The target is a phosphatidylethanolamine-binding protein from Heteroscleromorpha, a group of sponges; the sequence shown may be one domain of it. Proteins of this family are best known for a pocket that binds phospholipid headgroups.

Target sequence: MLKSVISTTPLMPLKYTRIYGRIKPKMASFADKFRDNGCVPDVVDTVPSAQAQVVYNGKEVECGAVFTPTQVQNPPQITWPAESGALYTLIMTDPDAPSRTDNKFAEWRHWLVYNIQGSDVSTGSTLCEYIGSGPPKGTGLHRYIFLVFKQPGSITPDEPRLGLSTKDRNNTKARDFVSKYNLTGPIAGNMYQAEWDDYVPKLYASLN

The binder is a 69-residue miniprotein that meets the target through two helices.

Starting binder sequence: QYVVLSEDDEEFFVKFFKKALKAMLKENGGKFTPELRKELYLDMKGVIKYYMGNVPDELLQKILEKVLQ

Modelled complex:
């Protein structure tokens, strides 16, 4: 009747745990990264209250990270801290149209979904279909900014729906949509940067 | 089917593509080849379509000539 049972004890030195656990620069630096990329004041008046989680094909966006147009062809998974029963508007915008130094056509509206229940974008109504990054060759990095706003209730935008075409995407302002529909926030946001890759000509050819 | 560019928009695109050409040349070892010229032309057509709409090839050639001045 003798079976030894080996007790397990914690074997990892606390020193490794303390060193590893002492630094959470990702969470501590979101507001700084968002601000350092000039998203305030270029697109919004305040830093988002939280970082939205944005994932392209299993790769999470760290604020300010560089992605390629190829990597962002299709809509990301995106979630944020949502209040129960609230409705949200998601806007994705590029203020660097046609470049960061020559932005005459800013902003370029990449995506807009409204009446989103909680954080489930699929429950929302799409005003502007998702178009991935199309930065012109030779213009360097453009900013692609996700902004989430709380709605005062259900909204019914009077703007025409934008499909996979370039019409009416330029010369927008996220601020104007926010003001017009009395949105609150941004309660969440994130951003990446991208420059031209060889997908961009395919994108331009695919749009009406 | 074609849009008309204002003089201000034409001038903007000339300045814009001069800057873009400078970056493209740097990437291409400073060499302005027939292949780079064709690439620039196609890029101009795509970009102007993206922001303004389709324009005649004659206008694209006019802008390109000014970019290369």
């Amino acid at each position: 009747m003798l079976k030894s049972v080996i007790s397990t004890t914690p074997l990892m030195p606390l020193k490794y745990t303390r060193i590893y656990g002492r630094i959470k620069p990702k969470m501590a630096s979101f507001a700084d990264k968002f601000r350092d990329n000039g998203c305030v004041p270029d697109v919004v008046d305040t830093v988002p209250s939280a970082q939205a989680q944005v994932v392209y094909n299993g790769k999470e966006v760290e604020c300010g990270a560089v992605f390629t147009p190829t990597q962002v062809q299709n809509p990301p998974q995106i979630t944020w801290p949502a209040e129960s029963g609230a409705l949200y508007t998601l806007i994705m915008t590029d203020p660097d149209a046609p470049s960061r130094t020559d932005n005459k056509f800013a902003e370029w509206r990449h995506w807009l979904v409204y009446n989103i229940q909680g954080s489930d974008v699929s429950t929302g109504s799409t005003l502007c279909e998702y178009i991935g990054s199309g930065p012109p060759k030779g213009t360097g990095l453009h900013r692609y900014i996700f902004l989430v706003f709380k709605q005062p209730g259900s909204i019914t935008p009077d703007e025409p729906r934008l499909g996979l075409s370039t019409k009416d995407r330029n010369n927008t302002k996220a601020r104007d949509f926010v003001s017009k529909y009395n949105l609150t926030g941004p309660i969440a946001g994130n951003m990446y940067q991208a420059e031209w890759d060889d997908y961009v000509p395919k994108l331009y050819a695919s749009l009406n | 089917q074609y849009v008309v560019l204002s003089e201000d928009d034409e001038e903007f695109f000339v300045k814009f593509f001069k800057k873009a050409l400078k970056a493209m040349l740097k990437e291409n070892g400073g060499k302005f080849t027939p292949e780079l010229r064709k690439e620039l032309y196609l890029d101009m057509k795509g970009v102007i379509k993206y922001y303004m709409g389709n324009v005649p090839d004659e206008l694209l050639q006019k802008i390109l000539e000014k970019v290369l001045q």

The site is built mostly from loops. Pro98, Phe105, Trp108, Pro136 and Tyr204 offer greasy and aromatic surface, while Asp102, Lys104 and Lys137 add charge. On the binder's first helix, Phe12 lies against Pro98, Asp102, Lys104 and Phe105; on its second, Tyr50 and Tyr51 cover the region around Trp108. Every structure and every binding effect described here is computed, not measured, and whether any of these designs really binds is unknown. Each candidate is compared with the incumbent, the best design so far.

The first candidate carries Gly46→Val + Tyr51→Glu. Binder Gly46 only grazes Tyr204, whereas Tyr51 contacts Ala97, Pro98, Phe105 and Trp108, and its backbone hydrogen-bonds to Asn170. If the incumbent is edited this way, it is predicted to bind the target far less strongly, so the starting design stays. Val46 gains contact with Tyr204, but Glu51 keeps only Pro98. A likely reason is that a charged side chain replaces an aromatic one on a largely nonpolar surface.

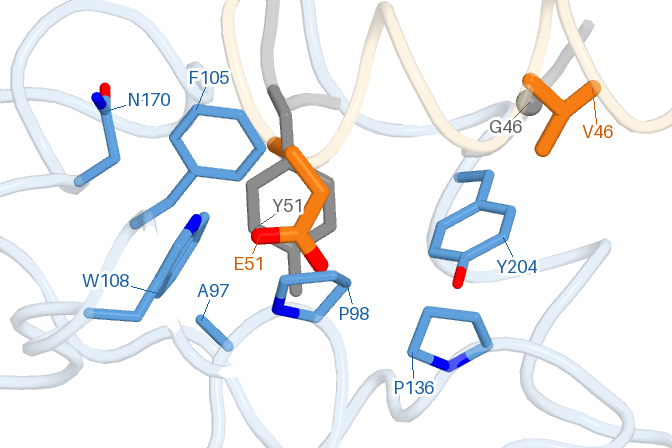
Binder mutations Gly46→Val and Tyr51→Glu, old side chains gray and new ones orange, near target residues Pro98, Trp108 and Tyr204 in blue. Throughout, dashed lines are the polar contacts of just the one model drawn; the discussion ignores those that don't recur across predictions.

Next comes Tyr50→Asn alone. Tyr50 touches Trp108, Thr166, Tyr204 and Leu207. Per the model, this mutation probably lowers affinity for the target, and the incumbent holds. Asn50 retains Thr166 and Tyr204 but loses Trp108 and Leu207, and nearby hydrogen bonds from Lys49 and Tyr51 disappear. The small, polar side chain probably covers too little of this aromatic patch.

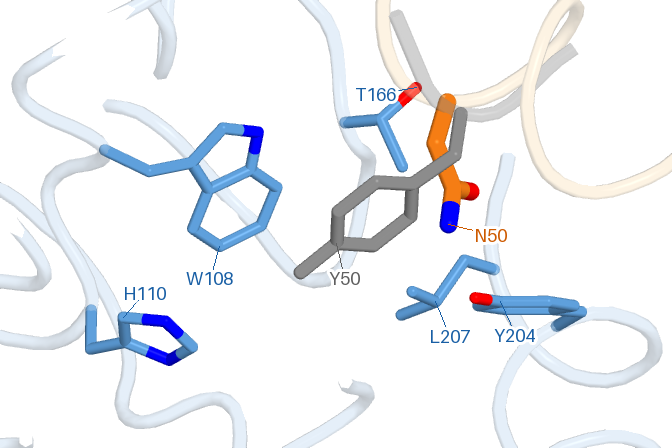
Binder mutation Tyr50→Asn beside target residues Trp108, Thr166, Tyr204 and Leu207.

Another candidate pairs Phe13→Trp + Val47→Phe. Phe13 rests on Phe105; Val47 sits against Pro136 and Tyr204. For this variant, the predicted strength of binding shrinks sharply, and neither mutation is kept. The model finds no reliable placement for the binder, so the new contacts cannot be read. Both side chains grow, and crowding is a possible cause, though the pair cannot be separated.

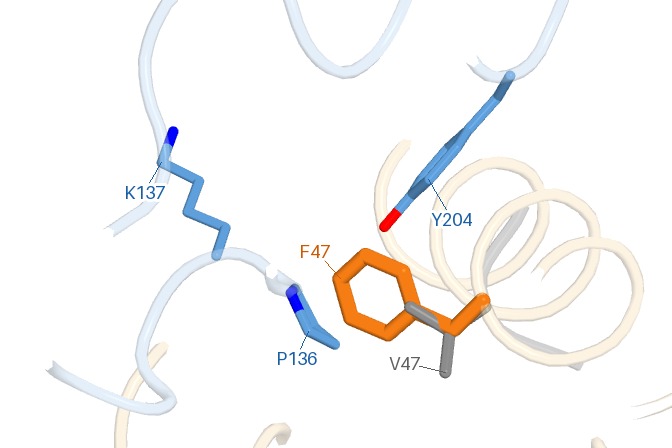
Binder mutation Val47→Phe near target residues Pro136, Lys137 and Tyr204.

Asp43→Trp + Tyr51→Asp follows. Asp43 lies at the fringe of the interface near Lys137, while Tyr51 holds the contacts already described. With these mutations, the binder may well bind the target much less avidly, according to the prediction; the incumbent stands. Trp43 gains contact with Lys137 and a hydrogen bond to its backbone, but Asp51 keeps only Pro98 and Phe105. As with glutamate, a negative charge probably suits this nonpolar surface poorly.

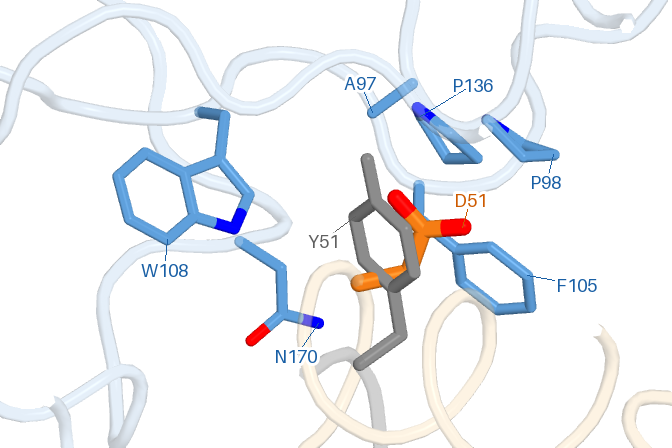
Binder mutation Tyr51→Asp near target residues Ala97, Pro98, Phe105 and Trp108.

Phe12→Gly + Phe13→Tyr changes two neighboring aromatics on the first helix: Phe12, which spans Pro98, Asp102, Lys104 and Phe105, and Phe13, which meets Phe105. In the computation this variant behaves as a badly compromised binder and is set aside. Its placement is again unreliable. Glycine removes the whole Phe12 side chain, which may matter most, but the pair leaves that unproven.

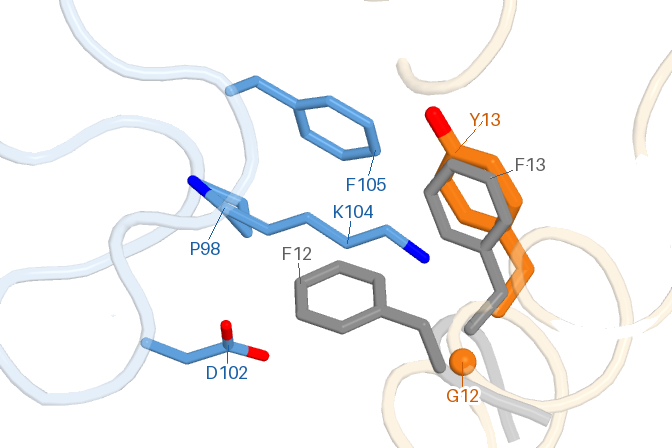
Binder mutations Phe12→Gly and Phe13→Tyr near target residues Pro98, Asp102, Lys104 and Phe105.

The next candidate combines Asp9→Asn + Phe13→Thr. Asp9 forms a salt bridge with Lys104, and Phe13 touches Phe105. The predicted outcome is a more stable complex with the target, and both mutations are carried forward. Asn9 hydrogen-bonds to Lys104 and reaches Phe105, while Thr13 makes no lasting contact. Asparagine can evidently replace the charged pairing with a polar one, but the contacts do not show which mutation helps.

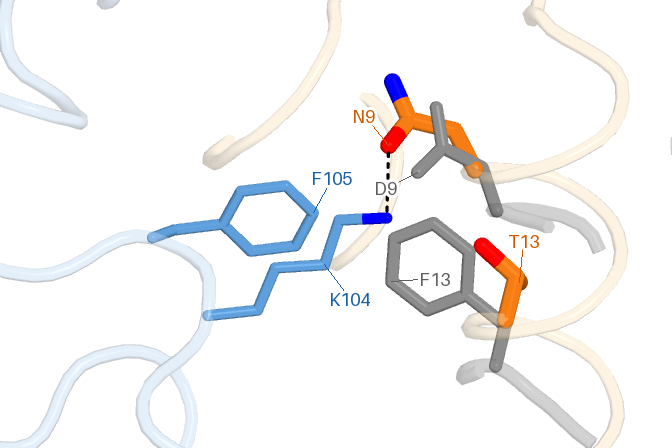
Binder mutations Asp9→Asn and Phe13→Thr near target residues Lys104 and Phe105.

Ala20→Arg now alters a first-helix position with no lasting contact to the target. If the incumbent is edited by this mutation, it is predicted to bind the target more strongly, and Arg20 joins the design. The new side chain lies along Lys137, despite the like charge. Its length may supply useful contact, but the contacts do not fully explain the gain.

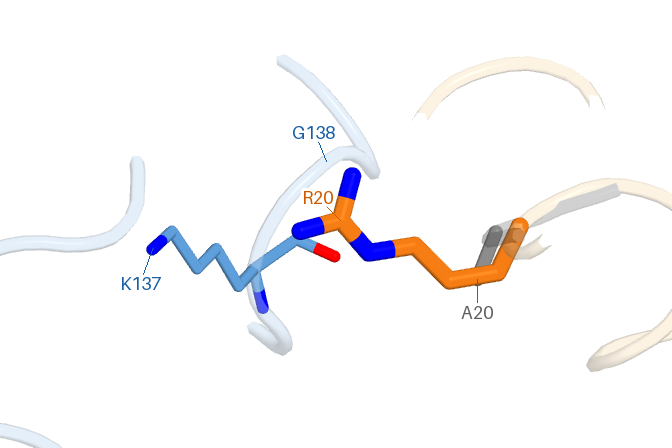
Binder mutation Ala20→Arg near target residues Lys137 and Gly138.

Phe12→Gln + Tyr50→Thr touches both helices. Phe12 covers its usual four residues, and Tyr50 now meets Gly134 as well as Trp108, Thr166, Tyr204 and Leu207. Per the model, the pair probably lowers affinity for the target by a large margin, so the incumbent remains. No dependable pose emerges. Two aromatic side chains give way to polar ones, a plausible but unseparated cause.

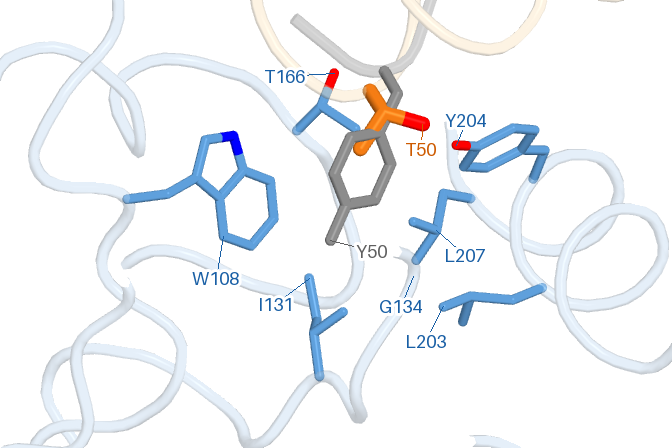
Binder mutation Tyr50→Thr near target residues Trp108, Thr166, Tyr204 and Leu207.

Asn9→Thr + Val47→Trp starts from an Asn9 that touches Phe105 and a Val47 that touches Pro136. For this variant, the predicted strength of binding shrinks greatly, and neither mutation is retained. Thr9 still meets Phe105, and Trp47 reaches Pro98, Phe105 and Pro136. More contact at position 47 thus does not help; the bulky ring may disturb its surroundings, where Glu39 loses its salt bridge with Lys137.

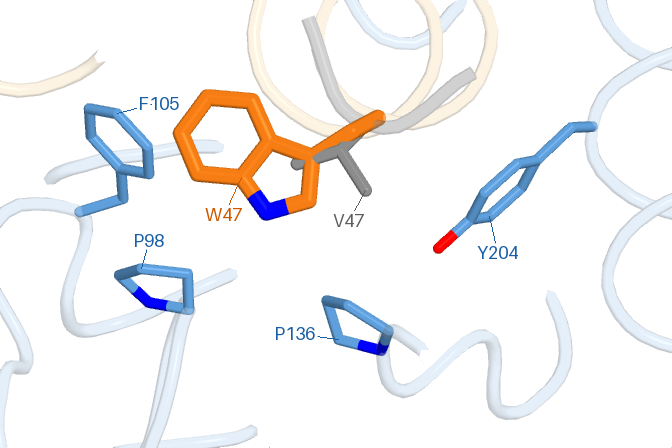
Binder mutation Val47→Trp near target residues Pro98, Phe105, Pro136 and Tyr204.

Phe16→Ser + Asp43→Glu comes next. Phe16 sits on Pro98 and Thr139; Asp43 only skims Lys137. With these mutations, the binder may well bind the target less avidly, the model predicts, and the incumbent is unchanged. Ser16 hardly meets the target, at Asp102, while Glu43 gains contact with Lys137. Losing the large nonpolar side chain is the likelier cause, though the mutations are not tested apart.

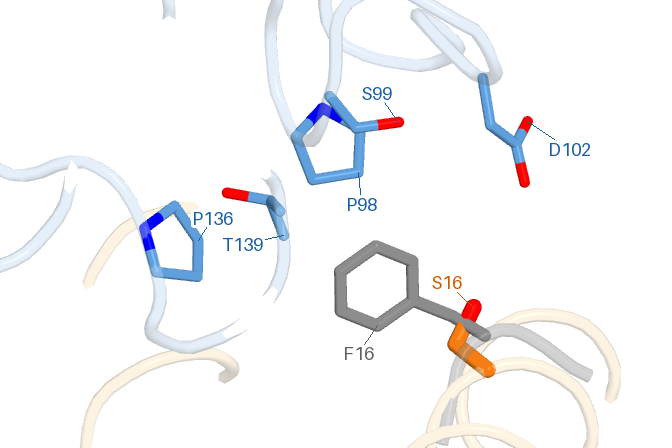
Binder mutation Phe16→Ser near target residues Pro98, Asp102, Pro136 and Thr139.

Ala23→Gln + Tyr50→Phe follows. Ala23 has no lasting contact, and Tyr50 occupies the patch around Trp108 and Tyr204. By prediction, this variant behaves as an improved binder, and both mutations are adopted. Gln23 touches Gly138 and hydrogen-bonds to its backbone; Phe50 keeps Trp108, Thr166, Tyr204 and Leu207. An aromatic ring without a hydroxyl seems to suit this patch, but the credit is shared.

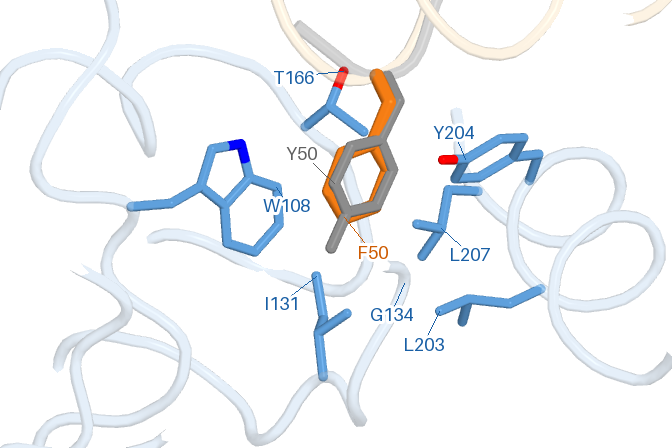
Binder mutation Tyr50→Phe near target residues Trp108, Thr166, Tyr204 and Leu207.

Phe12→Tyr + Phe50→Arg alters the main aromatic of each helix, with Phe12 and Phe50 in the contacts just described. The predicted outcome is a less stable complex with the target, and the incumbent stays. Tyr12 gains a hydrogen bond to Asp102 but loses Pro98. Arg50 hydrogen-bonds to Tyr204 and to the backbone of Gly134, yet gives up Thr166 and Leu207. New polar contacts apparently do not repay the lost nonpolar ones.

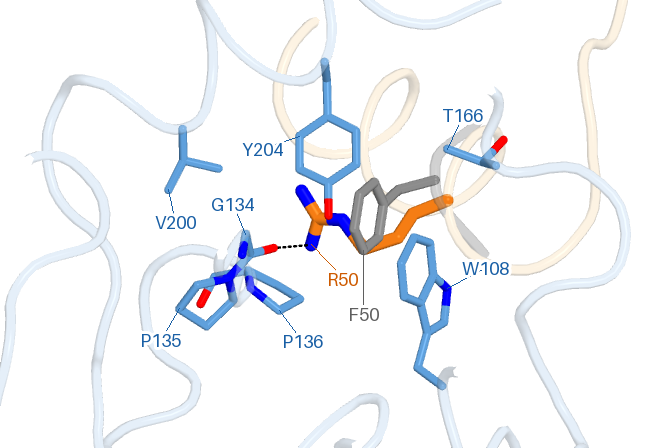
Binder mutation Phe50→Arg near target residues Trp108, Gly134, Pro136 and Tyr204.

Asp43→Glu returns, now as Asp43→Glu + Met52→Ala. Asp43 skims Lys137, and Met52 touches Phe105. If the incumbent is edited by this pair, it is predicted to bind the target more strongly, and both mutations are carried forward. Glu43 still only skims Lys137, and the smaller Ala52 still meets Phe105. Tyr51 gains a hydrogen bond to the backbone of Gly134, but other contacts are lost, so the contacts give no clear reason.

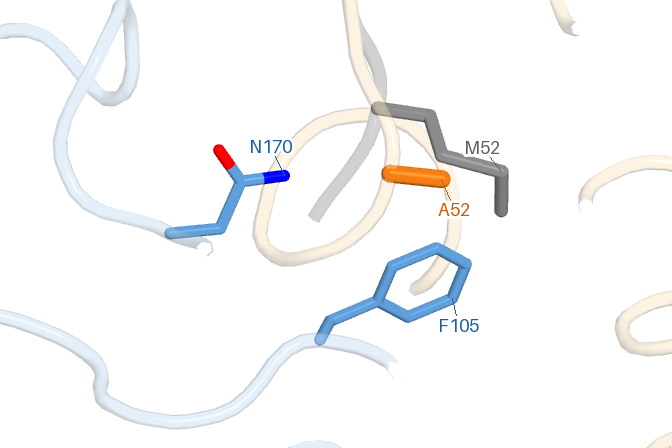
Binder mutation Met52→Ala near target residues Phe105 and Asn170.

Phe12→Trp + Val47→Arg pairs the Phe12 contact surface with Val47, which lies against Pro136 and Tyr204. Per the model, these mutations probably lower affinity for the target severely, and the incumbent holds. No trustworthy pose results. A charge replacing a small nonpolar side chain at position 47 may contribute, as may the larger ring at position 12.

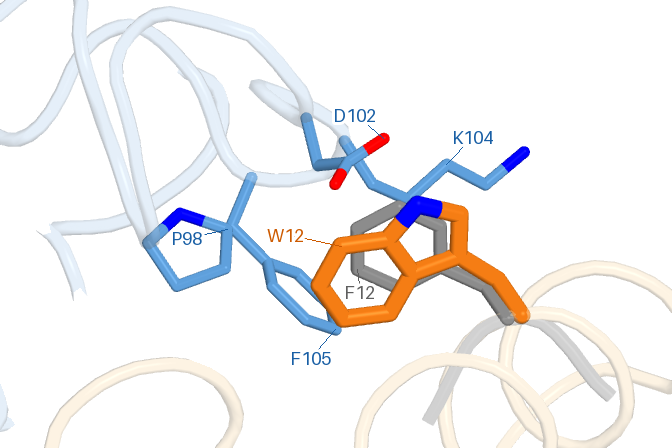
Binder mutation Phe12→Trp near target residues Pro98, Asp102, Lys104 and Phe105.

Tyr51→Lys is made alone. Tyr51 contacts Ala97, Pro98, Trp108 and Pro136, hydrogen-bonds to the backbone of Gly134, and uses its own backbone to bond Asn170. For this variant, the predicted strength of binding shrinks drastically, so Tyr51 stays. Lys51 keeps no lasting contact with the target. A positive charge appears as unsuitable here as a negative one.

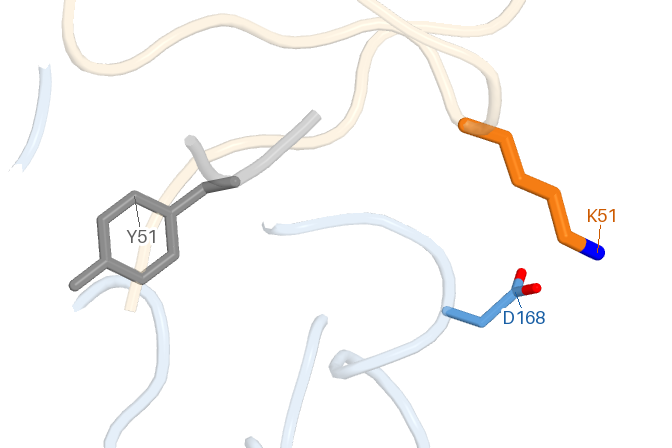
Binder mutation Tyr51→Lys, with the old binder laid onto the new pose, near target residue Asp168.

Phe12→Trp + Phe50→Tyr tests both aromatic positions together. Phe12 keeps its four partners, and Phe50 now spans Trp108, Ile131, Gly134, Thr166, Leu203, Tyr204 and Leu207. With these mutations, the binder may well bind the target far less avidly, again by prediction, and neither is kept. Trp12 preserves every contact and adds a hydrogen bond to Asp102, but Tyr50 loses Ile131, Thr166 and Leu203. Those losses only partly explain so large a drop.

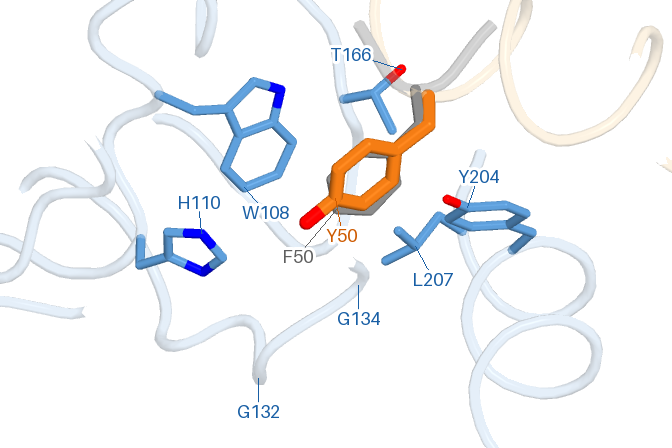
Binder mutation Phe50→Tyr near target residues Trp108, Gly134, Thr166, Tyr204 and Leu207.

The best design overall is therefore the incumbent carrying Asp9→Asn, Phe13→Thr, Ala20→Arg, Ala23→Gln, Asp43→Glu, Tyr50→Phe and Met52→Ala. It is predicted to bind far more strongly than the starting design.

Best design sequence: QYVVLSEDNEEFTVKFFKKRLKQMLKENGGKFTPELRKELYLEMKGVIKFYAGNVPDELLQKILEKVLQ

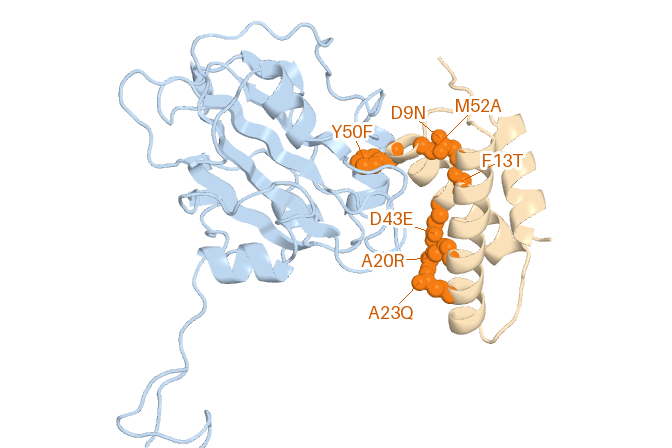
The whole complex, target pale blue and binder pale orange, with the side chains that differ from the starting design as orange spheres.

For this target, the predictions favor a binder with an aromatic core spread over two helices. Position 51 is the clearest case: tyrosine serves the surface around Pro98 and Trp108, and acidic or basic replacements are best avoided. Position 50 wants a broad aromatic side chain against Trp108, Tyr204 and Leu207. Phenylalanine appears in the best design, asparagine alone is unfavorable, and threonine and arginine fare poorly in pairs. Phenylalanine also looks best at position 12, against Pro98 and Phe105, and at position 16, against Pro98 and Pro136, although their replacements are only ever tested with other mutations. With the same caution, position 47 favors compact valine over larger or charged side chains. Around this core, arginine at position 20 is favored on its own evidence, while asparagine at 9, threonine at 13, glutamine at 23, glutamate at 43 and alanine at 52 are supported only as members of successful pairs. Above all, the predictions advise against trading nonpolar coverage for charge at the center, even when new hydrogen bonds form.